# Mutating an antibody Fv against a copper chaperone

The target was a copper chaperone from Actinomycetota, possibly one domain of a larger protein.

Target sequence: MRERVLHLKGASDMALKNYTVEGMTCAHCVASVTEEVSEVNGVSAVDVTLESGNVAVSGEGFSDAEIQAAVEEAGYKIVAS

Starting Fv: VH: QVQLVQSGAEVKKPGSSVKVSCKASGGSLNHSLVSWVRQAPGQGLEWMGWIFAVQDWINYAQKFQGRVIITADESSNTAYMELNSLKSEDTAVYYCAKFGKFKRRGGGSRSDHVIDIWGQGTMVTVSS VL: DIVLTQTPLSLPVSLGDQASISCRSSQSLLDHNGDNDLHWYLQKPGQSPKLLIYKASNRLSGVPDRFSGSGSGTDFTLKISRVEAEDLGVYFCSQDLHSPPLTFGAGTKLELK

The two are predicted to dock like this:
């Protein structure tokens, strides 16, 4: 769990997915979303860009539905693209 | 259950520096926003800054800009606050603090994240 | 930066009195979800602050129901219907909507007459 080298071959489920999250207006908001998304099984990294509302999620074996549930747990919404 | 344990009290001379540690147990600080707040004797609470290590976010209150350095060490699960060029008015109790997580009665699945987990405080005395 | 102005700064009471503490914010604390991001803490001598009420009106588990919070936007009130000895100490409001920085009121000392 500690170390993952993203360029290693053989991990077919490795993913980087981007989500746009509505309603994050502050550093507190980013922290709440990051904490909840980080707790989803399979998530190894979360990178939030407050200006755009972008949440970049890296890992293996997480689903869009699980990320959506985590974002809603934090009190925010993923915007349909 | 997350607990924050801080380093012991310190007595410092003007012009020196202090580094206070804040070690977590029961959860990782790397994925937590950790704030540093101080309280001078008989006075209110004053936010100094925070670190959100996983996002490489570090913010300092303008008053402390240039004198405070906040860091975290993932391997030891410890956050640090260093205050340089100490003055007598820096005499205070220094706290680290992070979110607690709360659910409302009848509030559905949503959790609220509000600072509720505080270290025990570290008294720093700057004697002239 | 947001200024939180607490009144009164000192509130002398007898046990059993009702107490009312005001916190006024220089900007609205109403967030995107319709919540007011104003929180109340009690600090007793020699202790860390303890959260009592979050987002204006939500009492933490274990906080007695004699405590209630109300208000919206810029004006907030903490009430204690019947003050007990364990309620004595300094009460702070705080906000985390307009951060950084986090800001705190100056405190209200609830003390015996």
């Amino acid at each position: 769990m500690r170390e993952r080298v993203l360029h290693l071959k053989g991990a077919s489920d490795m993913a980087l997915k981007n989500y746009t999250v509505e309603g994050m207006t502050c550093a507190h908001c980013v922290a709440s979303v990051t904490e909840e998304v980080s707790e989803v099984n399979g998530v190894s990294a979360v990178d939030v860009t407050l200006e755009s509302g972008n949440v970049a999620v890296s890992g293996e074996g997480f689903s869009d539905a699980e990320i959506q549930a985590a974002v809603e747990e934090a009190g925010y919404k993923i915007v349909a693209s | 259950q997350v607990q924050l344990v801080q380093s012991g009290a310190e007595v410092k001379k003007p012009g020196s520096s202090v580094k206070v540690s804040c070690k977590a147990s029961g959860g990782s600080l790397n994925h937590s926003l950790v704030s540093w707040v101080r309280q001078a004797p008989g006075q209110g609470l004053e936010w100094m800054g925070w670190i959100f290590a996983v996002q490489d976010w570090i913010n300092y209150a303008q008053k402390f800009q240039g004198r405070v350095i906040i860091t975290a060490d993932e391997s030891s699960n410890t956050a640090y606050m260093e205050l340089n060029s100490l003055k007598s008015e820096d005499t205070a109790v220094y706290y680290c603090a992070k979110f607690g997580k709360f659910k409302r009665r009848g509030g559905g699945s949503r959790s609220d994240h509000v600072i509720d987990i505080w270290g025990q405080g570290t008294m720093v005395t700057v004697s002239s | 930066d947001i200024v939180l102005t607490q009144t009164p700064l000192s509130l002398p009471v007898s046990l059993g009195d009702q107490a009312s503490i005001s916190c006024r914010s220089s900007q609205s604390l109403l967030d995107h979800n319709g919540d007011n991001d104003l929180h109340w803490y009690l600090q007793k001598p020699g202790q860390s602050p303890k959260l009592l009420i979050y987002k204006a009106s939500n009492r933490l588990s274990g906080v007695p129901d004699r405590f209630s919070g109300s208000g919206s936007g810029t004006d907030f009130t903490l009430k204690i219907s019947r003050v007990e000895a364990e309620d004595l100490g300094v009460y702070f409001c705080s906000q985390d909507l307009h951060s950084p920085p986090l800001t705190f009121g100056a405190g209200t000392k609830l003390e015996l007459k």

The site centred on the target helix from A27 to E39, which carries several glutamates. Beside it lay the strand around V48, the loop containing C26, and the stretch from E73 to Y76. Residues labelled heavy or light belong to the antibody, numbered sequentially along each chain, and unlabelled contact partners belong to the target. All structures and binding outcomes here were computed, not measured.

## Step 1: light H32→D

Light H32, in CDR-L1, rested against target G23. The variant was predicted to perform on par with the starting design, which was kept. The aspartate only grazed T25, suggesting that the original contact mattered little.

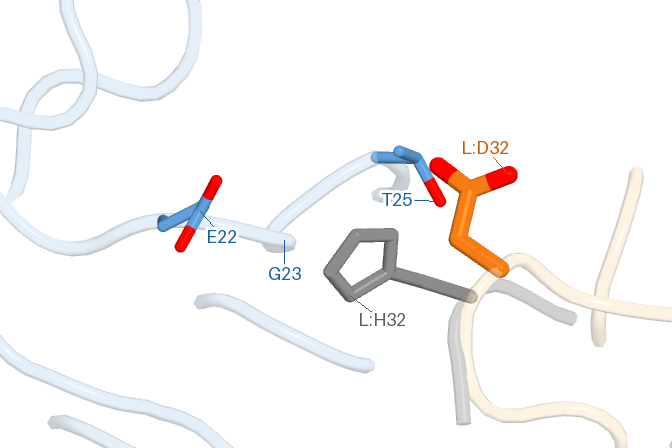
Light H32→D near target G23 and T25, with the old side chain gray, the new one orange and target residues blue. Dashes in these pictures mark polar contacts in a single prediction; some don't hold up in repeat predictions, and the text doesn't count them.

## Step 2: light D96→I

Light D96, in CDR-L3, lay against target H28. Predicted affinity was unchanged, and the mutation was dropped. Isoleucine also met H28, so that contact apparently needed no negative charge.

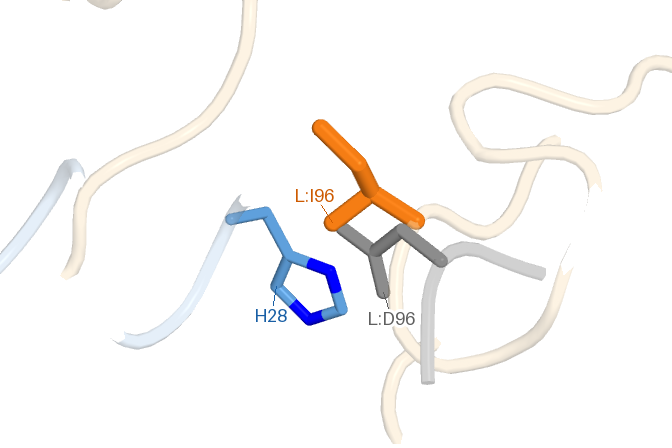
Light D96→I beside target H28.

## Step 3: heavy F52→V

Heavy F52, in CDR-H2, covered target V30, A31 and T34. The variant was modelled as neither stronger nor weaker and was set aside. Valine scarcely reached A31, implying that the large ring was dispensable.

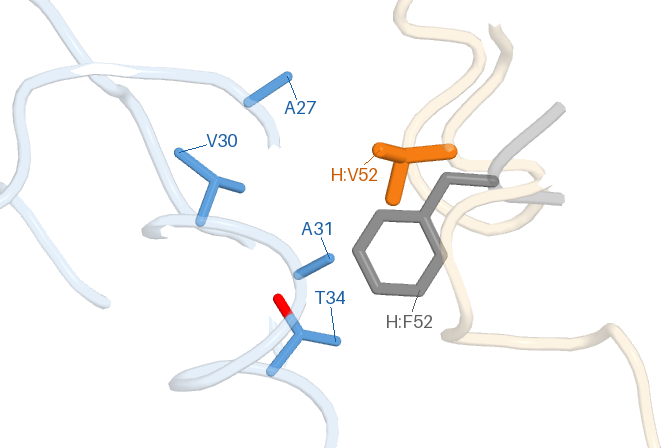
Heavy F52→V facing target V30, A31 and T34.

## Step 4: heavy S111→N

Heavy S111, in CDR-H3, hydrogen-bonded to target E73 through both side chain and backbone. Expected affinity held steady, so serine stayed. Asparagine preserved those bonds and added one to E36, a gain in contacts that brought no evident benefit.

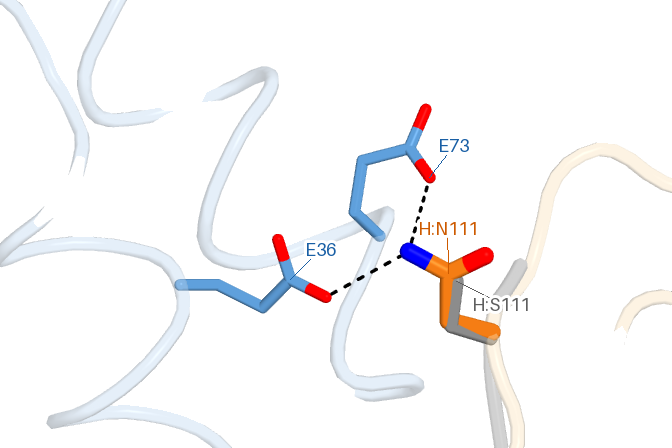
Heavy S111→N with target E36 and E73.

## Step 5: heavy Q55→Y, heavy K101→H, light D96→R

Heavy Q55, in CDR-H2, bonded to the backbone of target V46 and V48. Heavy K101, in CDR-H3, formed salt bridges with E36 and E39, and light D96 touched H28. Together the mutations made no difference to predicted binding and were not kept.

The pose shifted. Tyrosine spread over V30, T34, D47 and V48, histidine hydrogen-bonded to E36, and arginine stayed against H28. The new packing may have offset the lost salt bridges, but the effects could not be separated.

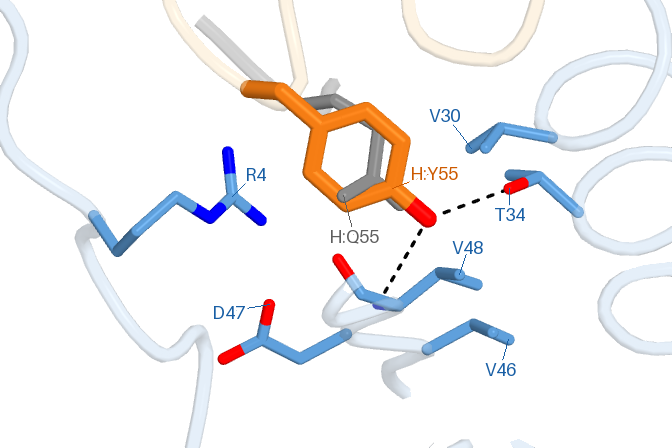
Heavy Q55→Y among target V30, T34, V46, D47 and V48.

## Step 6: heavy F52→L, F99→R, H113→Y

Heavy F52 covered target V30, A31 and T34. In CDR-H3, heavy F99 touched H28 and A31, while heavy H113 contacted S32 and bonded to E36. The variant was predicted to perform better than the starting design and became the best design so far.

Leucine retained A31 and T34. Arginine formed a salt bridge with E35 and a hydrogen bond with S32, and tyrosine kept the histidine's partners while reaching A74. Heavy K101 also gained a salt bridge with E73. Better charge matching was a plausible cause, though this step isolated no single mutation.

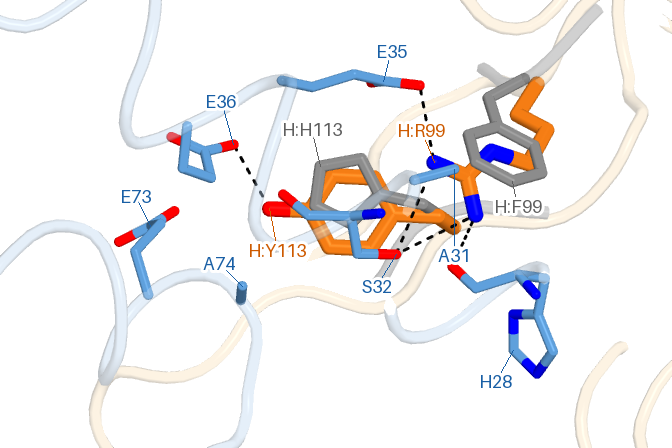
Heavy H113→Y and F99→R around target S32, E35, E36 and A74.

## Step 7: light S99→D

Light S99, in CDR-L3, only brushed target A27 and H28. Predicted affinity improved over the best design so far, and the mutation was carried forward. Aspartate accepted a hydrogen bond from the backbone of A27. The first turn of a helix exposes unpaired backbone NH groups, which probably suited the carboxylate.

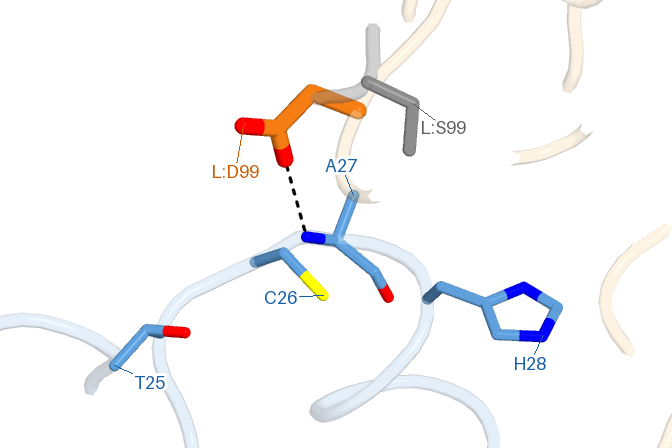
Light S99→D next to target C26, A27 and H28.

## Step 8: heavy L33→W, R99→N, Y113→H

Heavy L33, in CDR-H1, touched target A31. Heavy R99 held S32 and E35, and heavy Y113 met S32, E36 and A74. The variant was modelled as a far weaker binder and was discarded.

No reliable pose emerged, so there were no new contacts to inspect. Tryptophan may have crowded the helix, and asparagine could not supply the arginine's charge, but the cause remained unassigned.

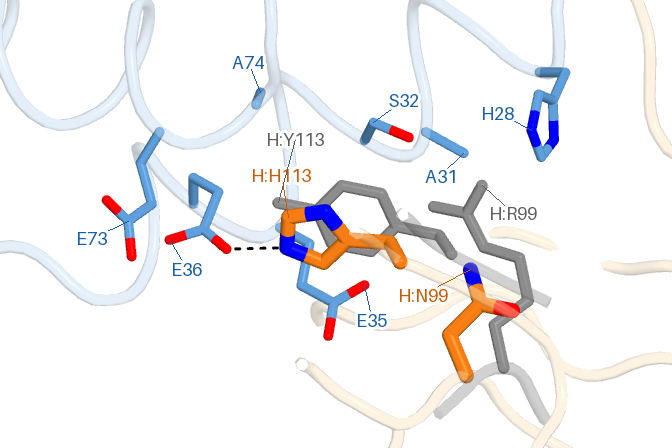
Heavy Y113→H and R99→N, shown with target S32, E35 and E36.

## Step 9: light N33→F

Light N33, in CDR-L1, had initially bonded to the backbone of target G75 but by now had no stable partner. Expected affinity rose, and this variant became the best design so far. Phenylalanine settled against G75 and Y76, and light H32 gained a hydrogen bond to Y76. Glycine leaves its backbone exposed, which likely gave the ring a flat surface to cover.

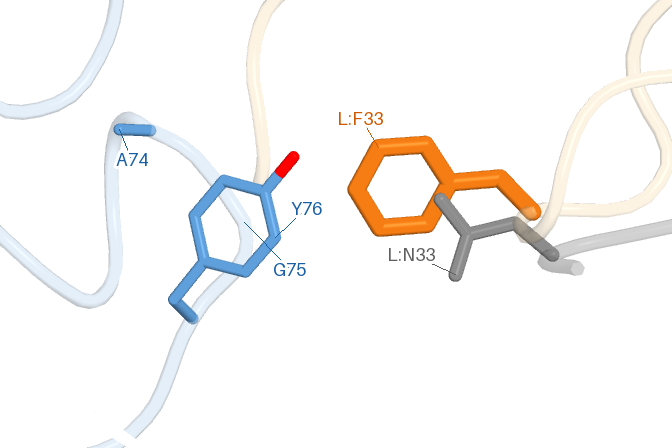
Light N33→F beside target G75 and Y76.

## Step 10: light H32→D

Light H32 now hydrogen-bonded to target Y76. In this setting the mutation made no difference to computed binding, and histidine was retained. Aspartate bonded to T25 instead, apparently an even trade.

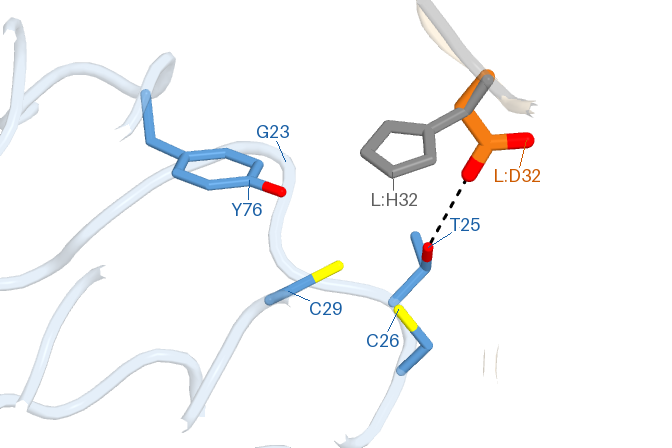
Light H32→D with target T25 and Y76.

## Step 11: heavy L33→T

Heavy L33 lay against target A31, and its backbone bonded to E35. The variant was predicted to perform on par with the best design so far and was not adopted. Threonine hardly reached A31, and heavy L52 and W57 also lost that residue. New contacts elsewhere, with A27, T34 and E35, may have compensated.

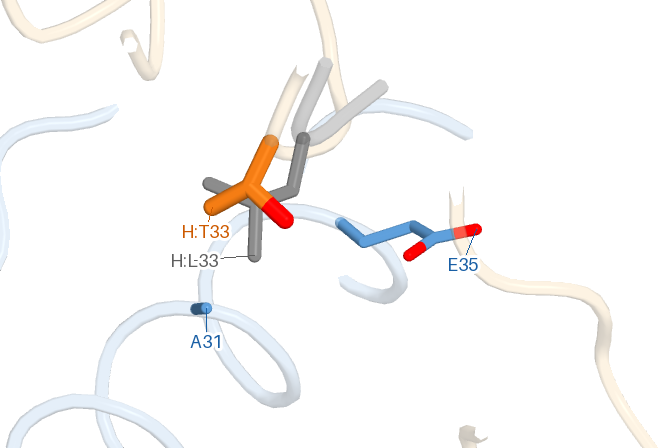
Heavy L33→T near target A31 and E35.

## Step 12: heavy S111→E

Heavy S111 still held target E73 through side chain and backbone. Predicted affinity diminished, so serine remained. The backbone bond survived, but glutamate placed a negative charge beside E73, and heavy K101 exchanged its E73 salt bridge for one with E39. Repulsion was the likely cause, since neutral asparagine had been tolerated.

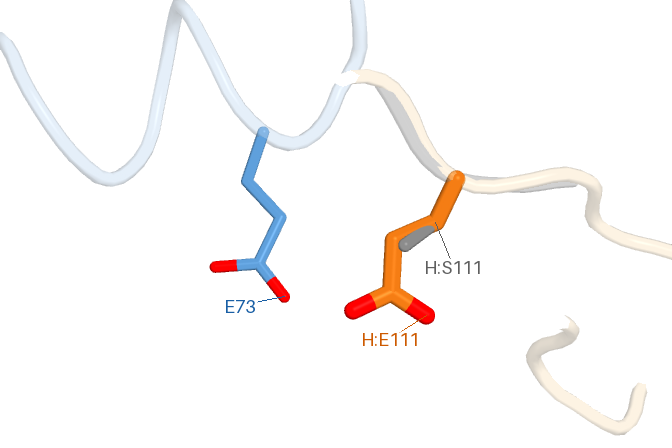
Heavy S111→E beside target E73.

## Step 13: heavy Y113→R

Heavy Y113 contacted target S32 and A74 and bonded to E36 and the E73 backbone. The variant was modelled as neither stronger nor weaker and was set aside. Arginine formed salt bridges with E35, E36 and E39 but gave up S32, A74 and E73. Exposed salt bridges compete with water, so they may only have replaced what the tyrosine provided.

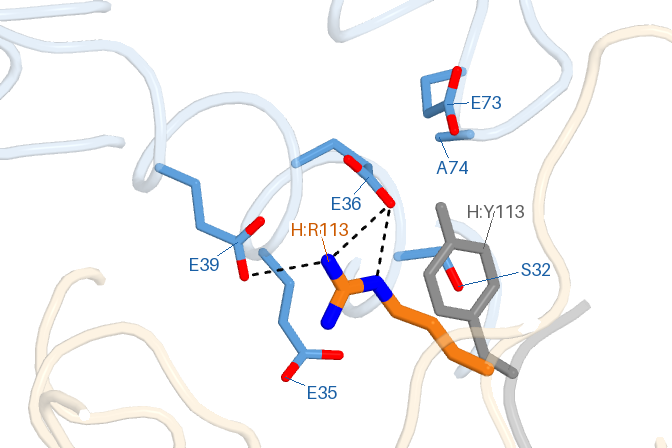
Heavy Y113→R among target E35, E36, E39 and A74.

## Step 14: heavy R99→L

Heavy R99 bonded to target S32 and formed a salt bridge with E35. Expected affinity fell sharply, and arginine was kept. Leucine just grazed H28, and the bonds from heavy L33 to E35 and from heavy Y113 to E73 also disappeared. This single mutation suggested that the arginine anchored the surrounding polar network, and its removal may also help explain step 8.

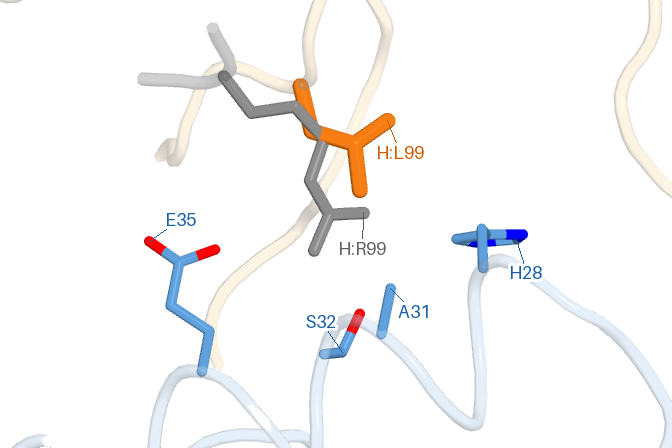
Heavy R99→L facing target H28, S32 and E35.

## Step 15: heavy S111→H, light H32→Y, light D99→V

Heavy S111 bonded to target E73 and light H32 to Y76, while light D99 touched C26 and bonded to the A27 backbone. The combination brought a large loss in predicted binding and was discarded.

The pose moved. Histidine bonded to E36 and E73, but neither tyrosine nor valine found a stable partner. Losing the aspartate's bond at the helix start plausibly contributed, given step 7, although the mutations were not tested separately.

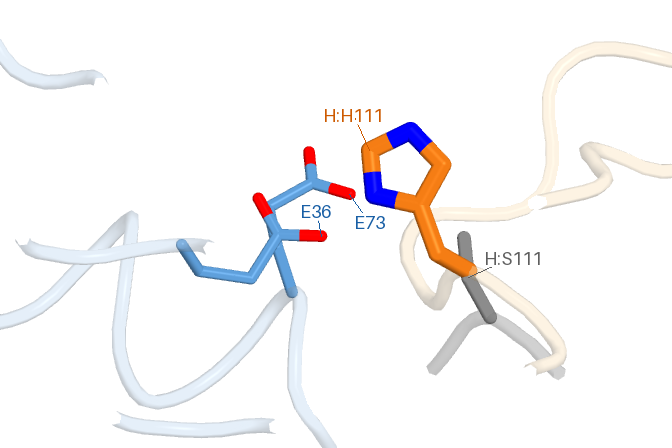
Heavy S111→H with target E36 and E73.

## The resulting design

The overall best was the step 9 design, carrying heavy F52→L, F99→R and H113→Y with light S99→D and N33→F. It was predicted to bind far better than the starting Fv, with a confidently modelled interface.

Final Fv: VH: QVQLVQSGAEVKKPGSSVKVSCKASGGSLNHSLVSWVRQAPGQGLEWMGWILAVQDWINYAQKFQGRVIITADESSNTAYMELNSLKSEDTAVYYCAKRGKFKRRGGGSRSDYVIDIWGQGTMVTVSS VL: DIVLTQTPLSLPVSLGDQASISCRSSQSLLDHFGDNDLHWYLQKPGQSPKLLIYKASNRLSGVPDRFSGSGSGTDFTLKISRVEAEDLGVYFCSQDLHDPPLTFGAGTKLELK

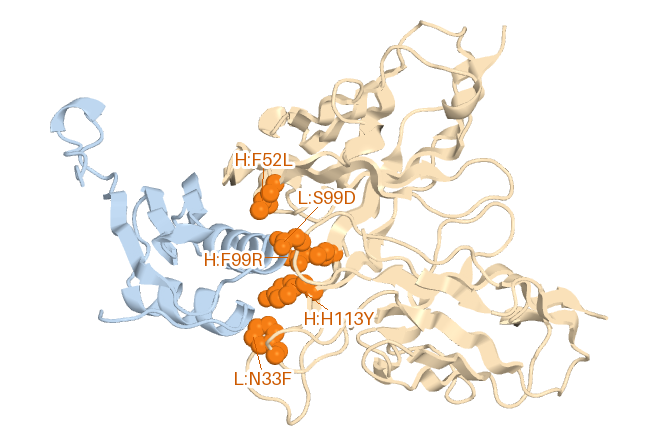
The whole final complex, with the target pale blue, the binder pale orange and side chains that differ from the start as orange spheres.

## What the predictions favored

The predictions favored a CDR-H3 that answered the target's acidic face. Arginine at heavy 99, reaching S32 and E35, had the clearest support. Heavy K101 and K103 supplied further salt bridges around E36 and E73. Heavy 111 suited a neutral hydrogen-bond donor, serine or asparagine, and heavy 113 accepted tyrosine or arginine.

On the light chain, they favored aspartate at 99 for the helix start at A27 and an aromatic ring at 33 over G75 and Y76. Heavy W50, L52 and W57 covered the target surface from A27 to T34, although smaller side chains were tolerated at heavy 52 and nearby heavy 33. Light 32 and 96 also accepted substitutions.

The changes to avoid were an acid beside target E73 and a hydrophobic replacement for heavy R99. The combinations containing heavy W33 or light V99 also fared badly in the models, though neither residue could be blamed alone.